A tryptophan on a helix is the most distinctive residue of this site on HZB03_02475, a UPF0248 protein from a Candidatus Woesearchaeota archaeon. The binder is an antibody Fv with a heavy chain (HC) and a light chain (LC). Nothing here is measured in a lab: both the structures and the effect of each mutation are computed.

Target: MQPIRELLSKIMWDPNENPELYSIFYLDRIKNKLAEVTFEDIISISENFMLITHDDEQVDIPLHRVREVRCEGKLIWQRPKSEMD

Starting design: VH: DVQLQESGPSLVKPSQTLSLTCSVTGDISSSFTLSWIRKFPGNRLEYMGFVKKKGITFYNPSLKSRISITRDTSKNQYYLDLNSVTTEDTATYYCANLRKGYWGQGTLVTVSA VL: DIVLTQSPATLSVTPGNSVSLSCRASQSILKPVHWYQQKSHESPRLLIKYGSGLMSGIPSRFSGSGSGTDFTLSINSVETEDFGMYFCQQGFDLPYTFGGGTKLEIK

In silico complex, binder last:
Amino acid sequence: MQPIRELLSKIMWDPNENPELYSIFYLDRIKNKLAEVTFEDIISISENFMLITHDDEQVDIPLHRVREVRCEGKLIWQRPKSEMD
Amino acid sequence: DVQLQESGPSLVKPSQTLSLTCSVTGDISSSFTLSWIRKFPGNRLEYMGFVKKKGITFYNPSLKSRISITRDTSKNQYYLDLNSVTTEDTATYYCANLRKGYWGQGTLVTVSA
Amino acid sequence: DIVLTQSPATLSVTPGNSVSLSCRASQSILKPVHWYQQKSHESPRLLIKYGSGLMSGIPSRFSGSGSGTDFTLSINSVETEDFGMYFCQQGFDLPYTFGGGTKLEIK
Repeated sequence: MQPIRELLSKIMWDPNENPELYSIFYLDRIKNKLAEVTFEDIISISENFMLITHDDEQVDIPLHRVREVRCEGKLIWQRPKSEMD
Repeated sequence: DVQLQESGPSLVKPSQTLSLTCSVTGDISSSFTLSWIRKFPGNRLEYMGFVKKKGITFYNPSLKSRISITRDTSKNQYYLDLNSVTTEDTATYYCANLRKGYWGQGTLVTVSA
Repeated sequence: DIVLTQSPATLSVTPGNSVSLSCRASQSILKPVHWYQQKSHESPRLLIKYGSGLMSGIPSRFSGSGSGTDFTLSINSVETEDFGMYFCQQGFDLPYTFGGGTKLEIK
């Protein structure tokens, strides 16, 4: 699996990709469950964080919390178990 | 097929607000992002900020909150306001969708007394 | 802000020869570097997106390469219509930034 930052950059900018088809799932540590975000709700992506809009608030999400990326509902990227801490 | 066109005054006095409109024609997606970029004399390009169709914004910190980018989705128009301008704000202003590579023709705005 | 340094500032070339234009980032930015051509009194024209993605309608003599900090736009067999300014732009982190440009001119 490629690094998550590289995948997100590819989806955002590669002319052969359509960001509207993708969903990103990250661990919400307060609720201890996965939360979904789409690219229309992403403000920016830095080396280690993505800034998103969640419930009308801006939130910095560490990229190491991203667990899954899906294209049209199909899993296309998943964080290896060895990196889930 | 998407087209962008800037409009607004070509001359603005110092301390006033520079106001431009970007008119967008064609079918745009829900993830459409409209950016403003300016090109100074001497060919230096500066990214000013964006607004998404849903209203989410980003502003370049270099503009120190002088900037506001808004939109009217019913008119498919996007707006740039730059407050308290000086002669250093003289530039050609472009609206663009950077993901797709769509650019307006650009409009020269001169800030002069 | 990520600084993009383009070199050379001016590149003189005889039509038919090949050239390479350099764009160097002040930090690693992976791959989202975009290349534009701008001729006098025209809007920027996107040539290459995401390091190496050739845009529709752009001649195949244009190509992009590189990752990390060092990026190159190559023009194989320059034609007279290719003369003008070339800019690189990073899409890695906000605010997006542009290089200072390379002027491609006839030798």

Numbering runs sequentially along each chain, and residues without an HC or LC label belong to the target. The tryptophan, Trp13, lies among LC Pro32, LC His34, LC Lys49, LC Tyr50, LC Tyr96 and HC Leu98. The site extends to Arg5, to the acidic Glu20, Glu40 and Asp41, and to a strand carrying Ile43 and Ser44. Each variant is built on and compared with the reference, the best design up to that point, which is initially the starting design.

The first variant puts asparagine in place of LC Tyr50, a CDR-L2 residue that lies against Ser9, Lys10, Trp13 and Asp14 and hydrogen-bonds to the Lys10 backbone. This binder is predicted to be a much weaker hit than the reference. Its position on the target is uncertain, but a short amide probably cannot cover as much helix as the ring does.

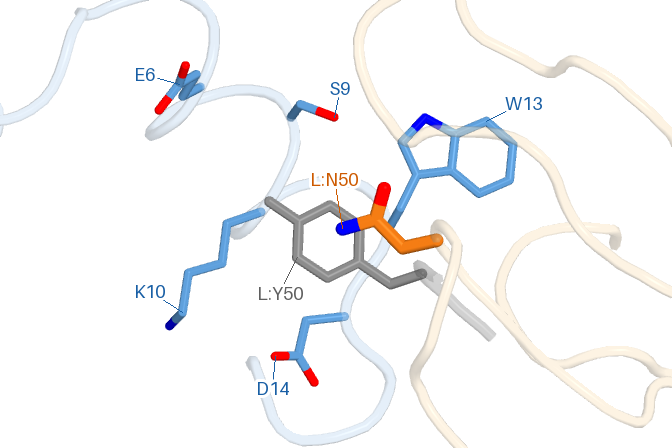
Asparagine (new, orange) in place of LC Tyr50 (old, gray), with target residues in blue, including Ser9, Lys10, Trp13 and Asp14. Here and below, any dashes link polar atoms that lie close in one sampled model; the description keeps to bonds found in a majority of the models.

In CDR-L3, glutamine goes in place of LC Phe92, which rests against Arg5 and Glu47 and makes a backbone hydrogen bond to Arg5. Predicted recognition of the target is far poorer. No reliable complex emerges. An aromatic face is a good partner for arginine, and a flexible amide may be a poor substitute.

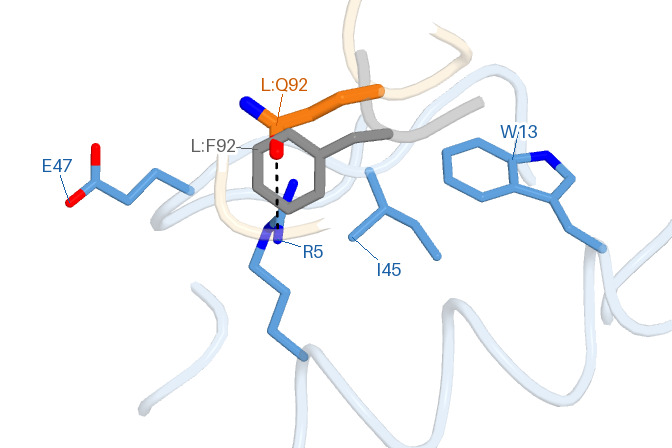
Glutamine in place of LC Phe92, with Arg5 and Glu47.

Two mutations come together in CDR-H2: arginine in place of HC Lys52, which hydrogen-bonds to the Ile42 backbone, and valine in place of HC Thr57, which only grazes Ile43 and Gln58. The pair is expected to weaken binding greatly. The docking is uncertain, and neither mutation can be blamed alone, though arginine's broader tip might fit badly where lysine meets the backbone.

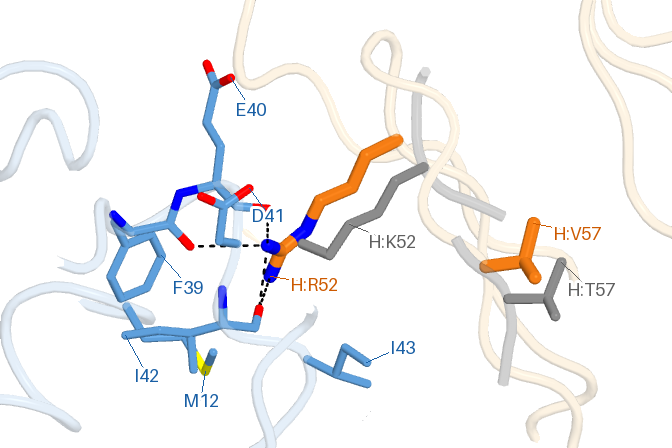
Arginine in place of HC Lys52 and valine in place of HC Thr57, with Glu40, Ile42 and Ile43.

Next is tryptophan in place of LC Gly91, whose backbone hydrogen-bonds to Trp13 from CDR-L3. The variant shows much poorer predicted binding. It cannot be placed with confidence, and I suspect there is little room for a side chain so near Trp13.

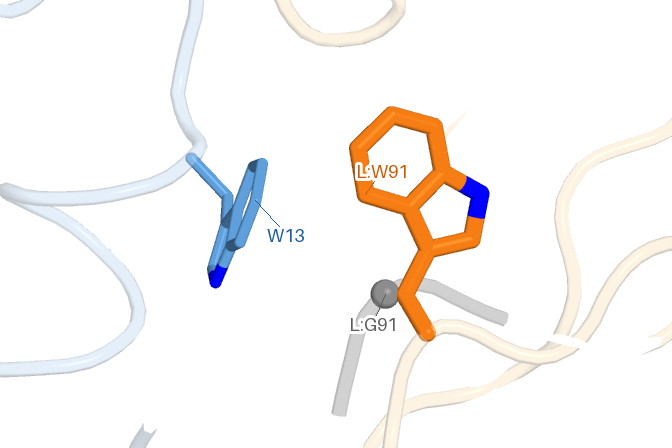
Tryptophan in place of LC Gly91, with Trp13.

Aspartate goes in place of LC Lys49, a framework residue that touches Trp13 and Pro15 and hydrogen-bonds to the Trp13 backbone. Against the target, this variant is predicted to perform worse than the reference. The structure is unresolved, but aspartate lacks lysine's reach and hydrogen-bond donor, and may be repelled by nearby Asp14.

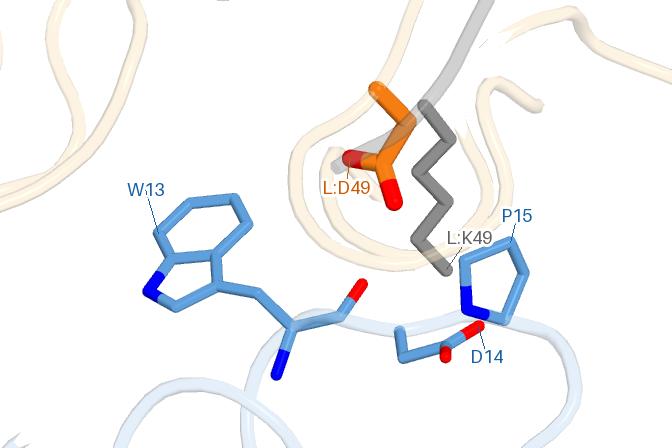
Aspartate in place of LC Lys49, with Trp13, Asp14 and Pro15.

Glutamate in place of LC Tyr50 returns to the ring that spans Ser9, Lys10, Trp13 and Asp14. The binder is modelled as a weaker hit than the reference, with no dependable placement. Glutamate could in principle pair with Lys10, but that apparently does not make up for the ring.

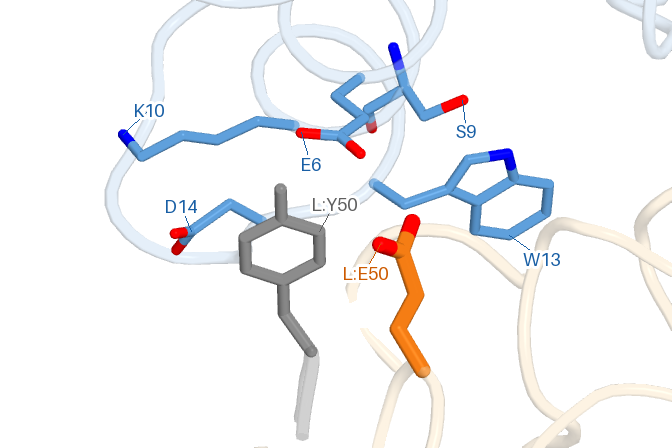
Glutamate in place of LC Tyr50, with Ser9, Lys10, Trp13 and Asp14.

Threonine goes in place of LC Asp93, which sits against Ser46 from CDR-L3. Predicted recognition is better, and this variant becomes the reference. The threonine only brushes Ile45 and Ser46, while hydrogen bonds from HC Ser30 to Glu40 and from HC Arg99 to the Glu17 backbone disappear. These contacts do not explain the gain, though removing a negative charge near Glu47 may help.

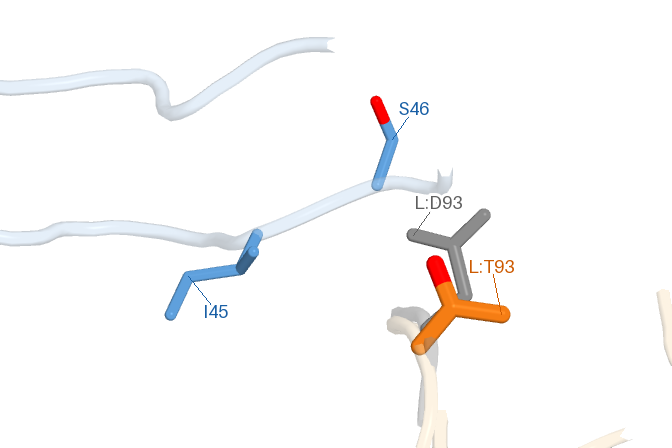
Threonine in place of LC Asp93, with Ile45 and Ser46.

With LC Thr93 carried forward, aspartate goes in place of LC Gly91, the backbone partner of Trp13. My reading of the prediction is that binding weakens sharply. The arrangement is uncertain, but even this modest side chain may crowd the tryptophan, and its charge would be costly to bury.

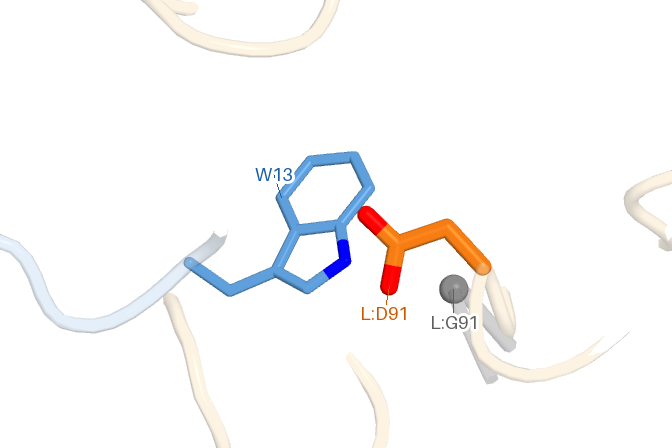
Aspartate in place of LC Gly91, with Trp13, the variant laid onto the earlier design's pose.

Lysine in place of LC Tyr50 brings a positive charge to the contact with Ser9, Lys10, Trp13 and Asp14. The variant shows far poorer computed binding and has no settled position. Since both charges fare badly, the missing ring is the likelier common cause.

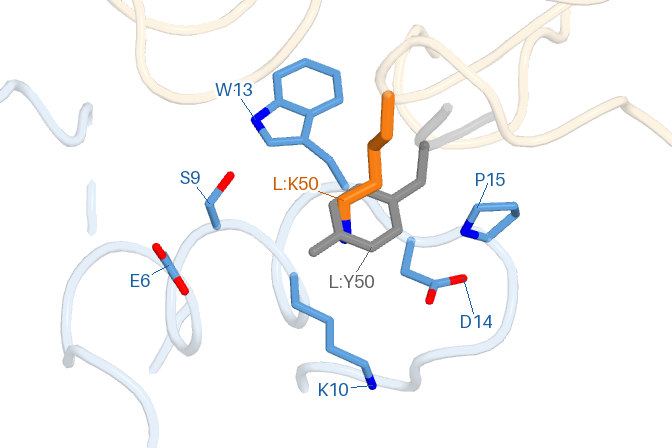
Lysine in place of LC Tyr50, with Ser9, Lys10, Trp13 and Asp14.

Another variant combines phenylalanine in place of LC Leu30, which touches Arg5 and Glu6 from CDR-L1, with aspartate in place of LC Tyr50, over Ser9, Lys10, Trp13 and Asp14. It is predicted to perform far worse than the reference and yields no trustworthy structure. Losing the tyrosine could suffice, so the effect of the phenylalanine remains unknown.

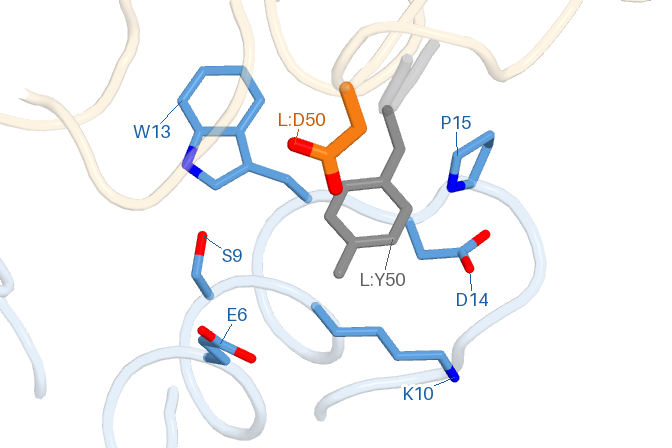
Aspartate in place of LC Tyr50, with Ser9, Lys10, Trp13 and Asp14.

In CDR-H1, aspartate goes in place of HC Ser30, which now makes only glancing contact with Glu20 and Glu40. This binder is a comparable hit to the reference in the prediction, and the reference stays. The aspartate is just as peripheral, which may be why its charge is tolerated near the glutamates.

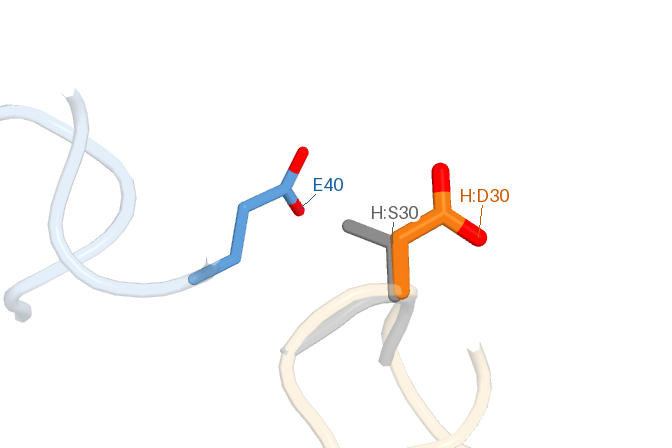
Aspartate in place of HC Ser30, with Glu40.

Aspartate in place of LC Leu30 changes the side chain lying against Arg5 and Glu6. Predicted recognition is much poorer. The aspartate forms a salt bridge with Arg5, and HC Ser30 and HC Ser31 gain hydrogen bonds to Glu20. However, the Glu6 contact goes, HC Lys52 loses the Ile42 backbone, and LC Tyr50 leaves Asp14. An exposed salt bridge seems a poor trade for leucine's nonpolar surface, especially beside acidic Glu6.

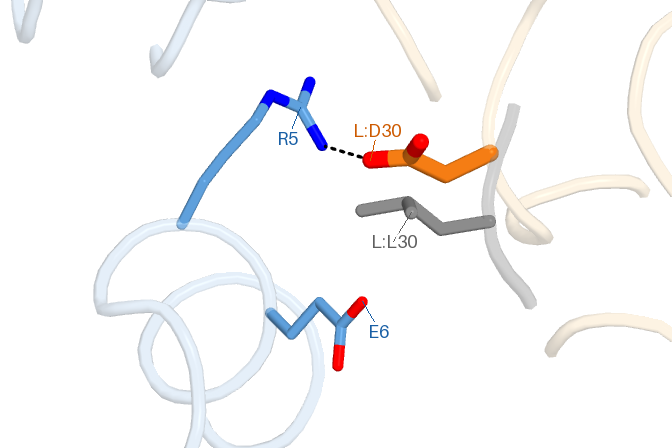
Aspartate in place of LC Leu30, with Arg5 and Glu6.

Valine goes in place of LC Tyr50, again at the contact with Ser9, Lys10, Trp13 and Asp14. My expectation from the model is much weaker binding. Valine reaches only Trp13, LC Pro32 loses that residue, and the backbone bond from LC Phe92 to Arg5 breaks. HC Arg99 and HC Lys100 find new backbone partners between Asp14 and Glu17, apparently without compensating. Nonpolar character alone seems insufficient without the ring's breadth.

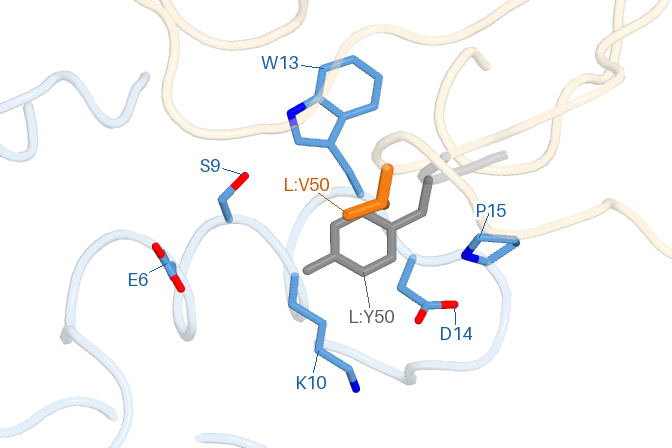
Valine in place of LC Tyr50, with Ser9, Lys10, Trp13 and Asp14.

Tyrosine in place of LC Gly91 adds a ring where the backbone bonds to Trp13. The variant shows poorer predicted binding. The ring does touch Trp13, but the hydrogen bond is gone, as is the LC Pro32 contact with Trp13, and HC contacts around Glu20 rearrange. As with tryptophan and aspartate, the side chain probably disturbs a close fit that glycine allows.

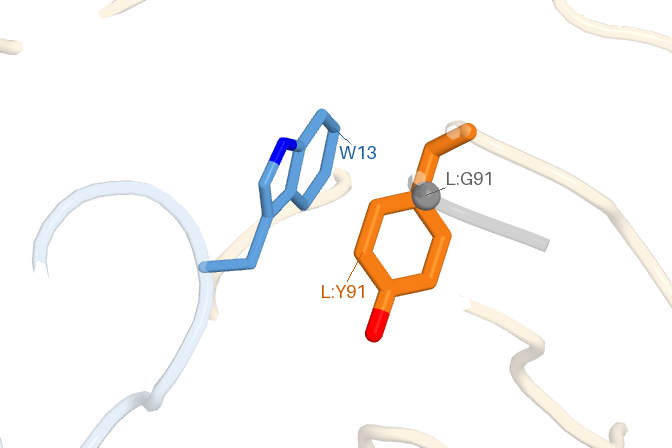
Tyrosine in place of LC Gly91, with Trp13.

Phenylalanine goes in place of HC Lys52, the hydrogen-bond donor to the Ile42 backbone. Against the target, it is computed to perform worse than the reference. The ring settles against Ile43 and HC Lys53 engages Glu40 and Asp41, but HC Ser29 and HC Ser31 lose their bonds to Glu20. A slim, charged donor appears to suit this backbone better than a nonpolar ring.

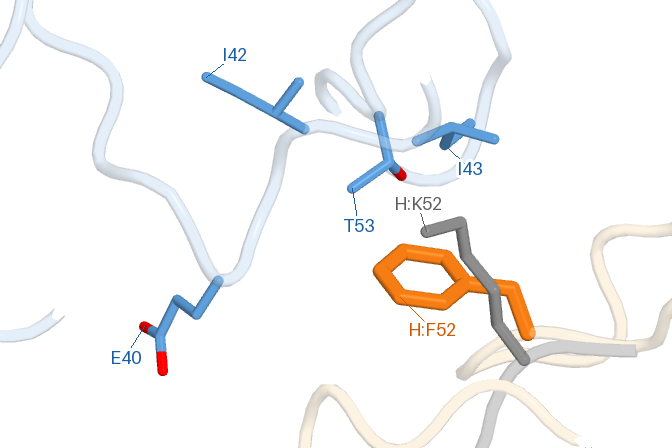
Phenylalanine in place of HC Lys52, with Glu40, Ile42 and Ile43, the old binder laid onto the new pose.

Threonine in place of HC Ser30, at the fringe of Glu20 and Glu40, is paired with tyrosine in place of LC Phe92, which contacts Arg5 and Glu47. The binder is predicted to be a stronger hit and becomes the reference, carrying both mutations forward. The threonine stays peripheral. The tyrosine keeps the ring contact and backbone bond with Arg5 but leaves Glu47, and HC Lys54 loses its salt bridge to Glu40. The contacts offer no clear explanation, and neither mutation can be credited separately.

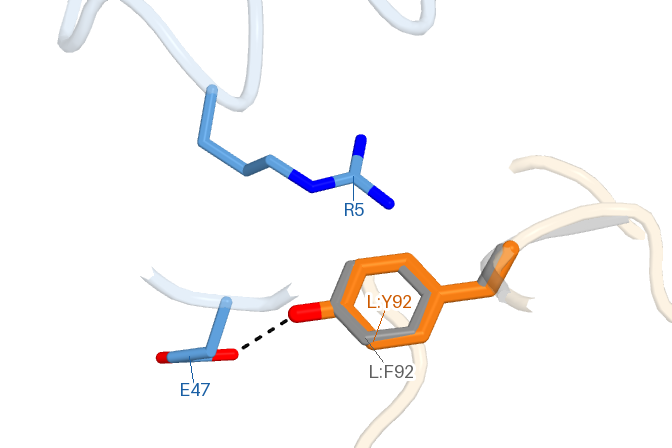
Tyrosine in place of LC Phe92, with Arg5 and Glu47.

Alanine goes in place of LC Leu94, which leans against Ser44 from CDR-L3. Predicted recognition is better, and the mutation is kept. The backbone of LC Ala94 now hydrogen-bonds to Ser44, LC Thr93 bonds to the same serine, and HC Phe58 meets Ile43. The smaller side chain probably lets the loop draw closer to the strand.

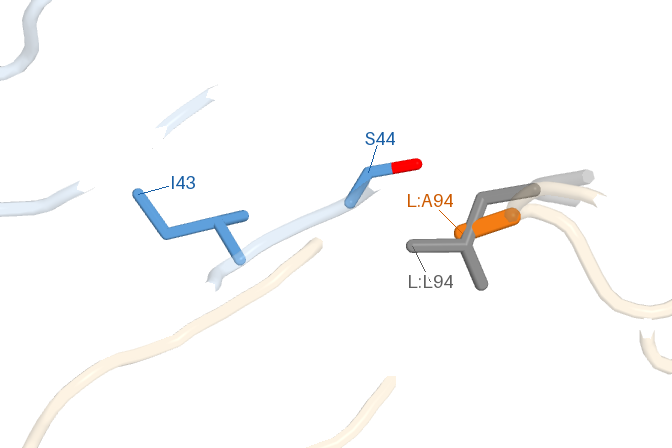
Alanine in place of LC Leu94, with Ile43 and Ser44.

This variant is the best design overall. With HC Thr30, LC Tyr92, LC Thr93 and LC Ala94, it has a confidently modelled interface and far better predicted binding than the starting design.

Final design: VH: DVQLQESGPSLVKPSQTLSLTCSVTGDISTSFTLSWIRKFPGNRLEYMGFVKKKGITFYNPSLKSRISITRDTSKNQYYLDLNSVTTEDTATYYCANLRKGYWGQGTLVTVSA VL: DIVLTQSPATLSVTPGNSVSLSCRASQSILKPVHWYQQKSHESPRLLIKYGSGLMSGIPSRFSGSGSGTDFTLSINSVETEDFGMYFCQQGYTAPYTFGGGTKLEIK

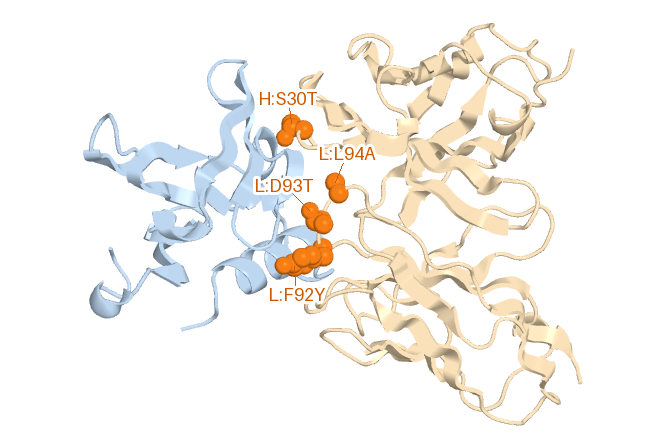
The whole final complex, with the target pale blue, the binder pale orange and side chains that differ from the start as orange spheres.

The predictions favor keeping the surroundings of Trp13 intact: tyrosine at LC 50 to span the helix, glycine at LC 91 for a close backbone hydrogen bond, and lysine over aspartate at LC 49. Around Arg5, they favor an aromatic ring at LC 92 and leucine over aspartate at LC 30. Along Ser44 to Ser46, they favor small, uncharged residues, with threonine at LC 93 and alanine at LC 94.

Lysine is the preferred residue at HC 52, where it finally bonds to the backbone of Phe39, Glu40 and Ile42. HC 30 seems tolerant of small polar or acidic residues. HC Phe50, HC Ile56 and HC Phe58 cover Ile43, and HC Lys54 pairs with Asp41, but these positions are untested. The predictions argue against replacing the LC 50 ring with a smaller or charged side chain, crowding LC 91, or giving up an established fit for an inviting salt bridge.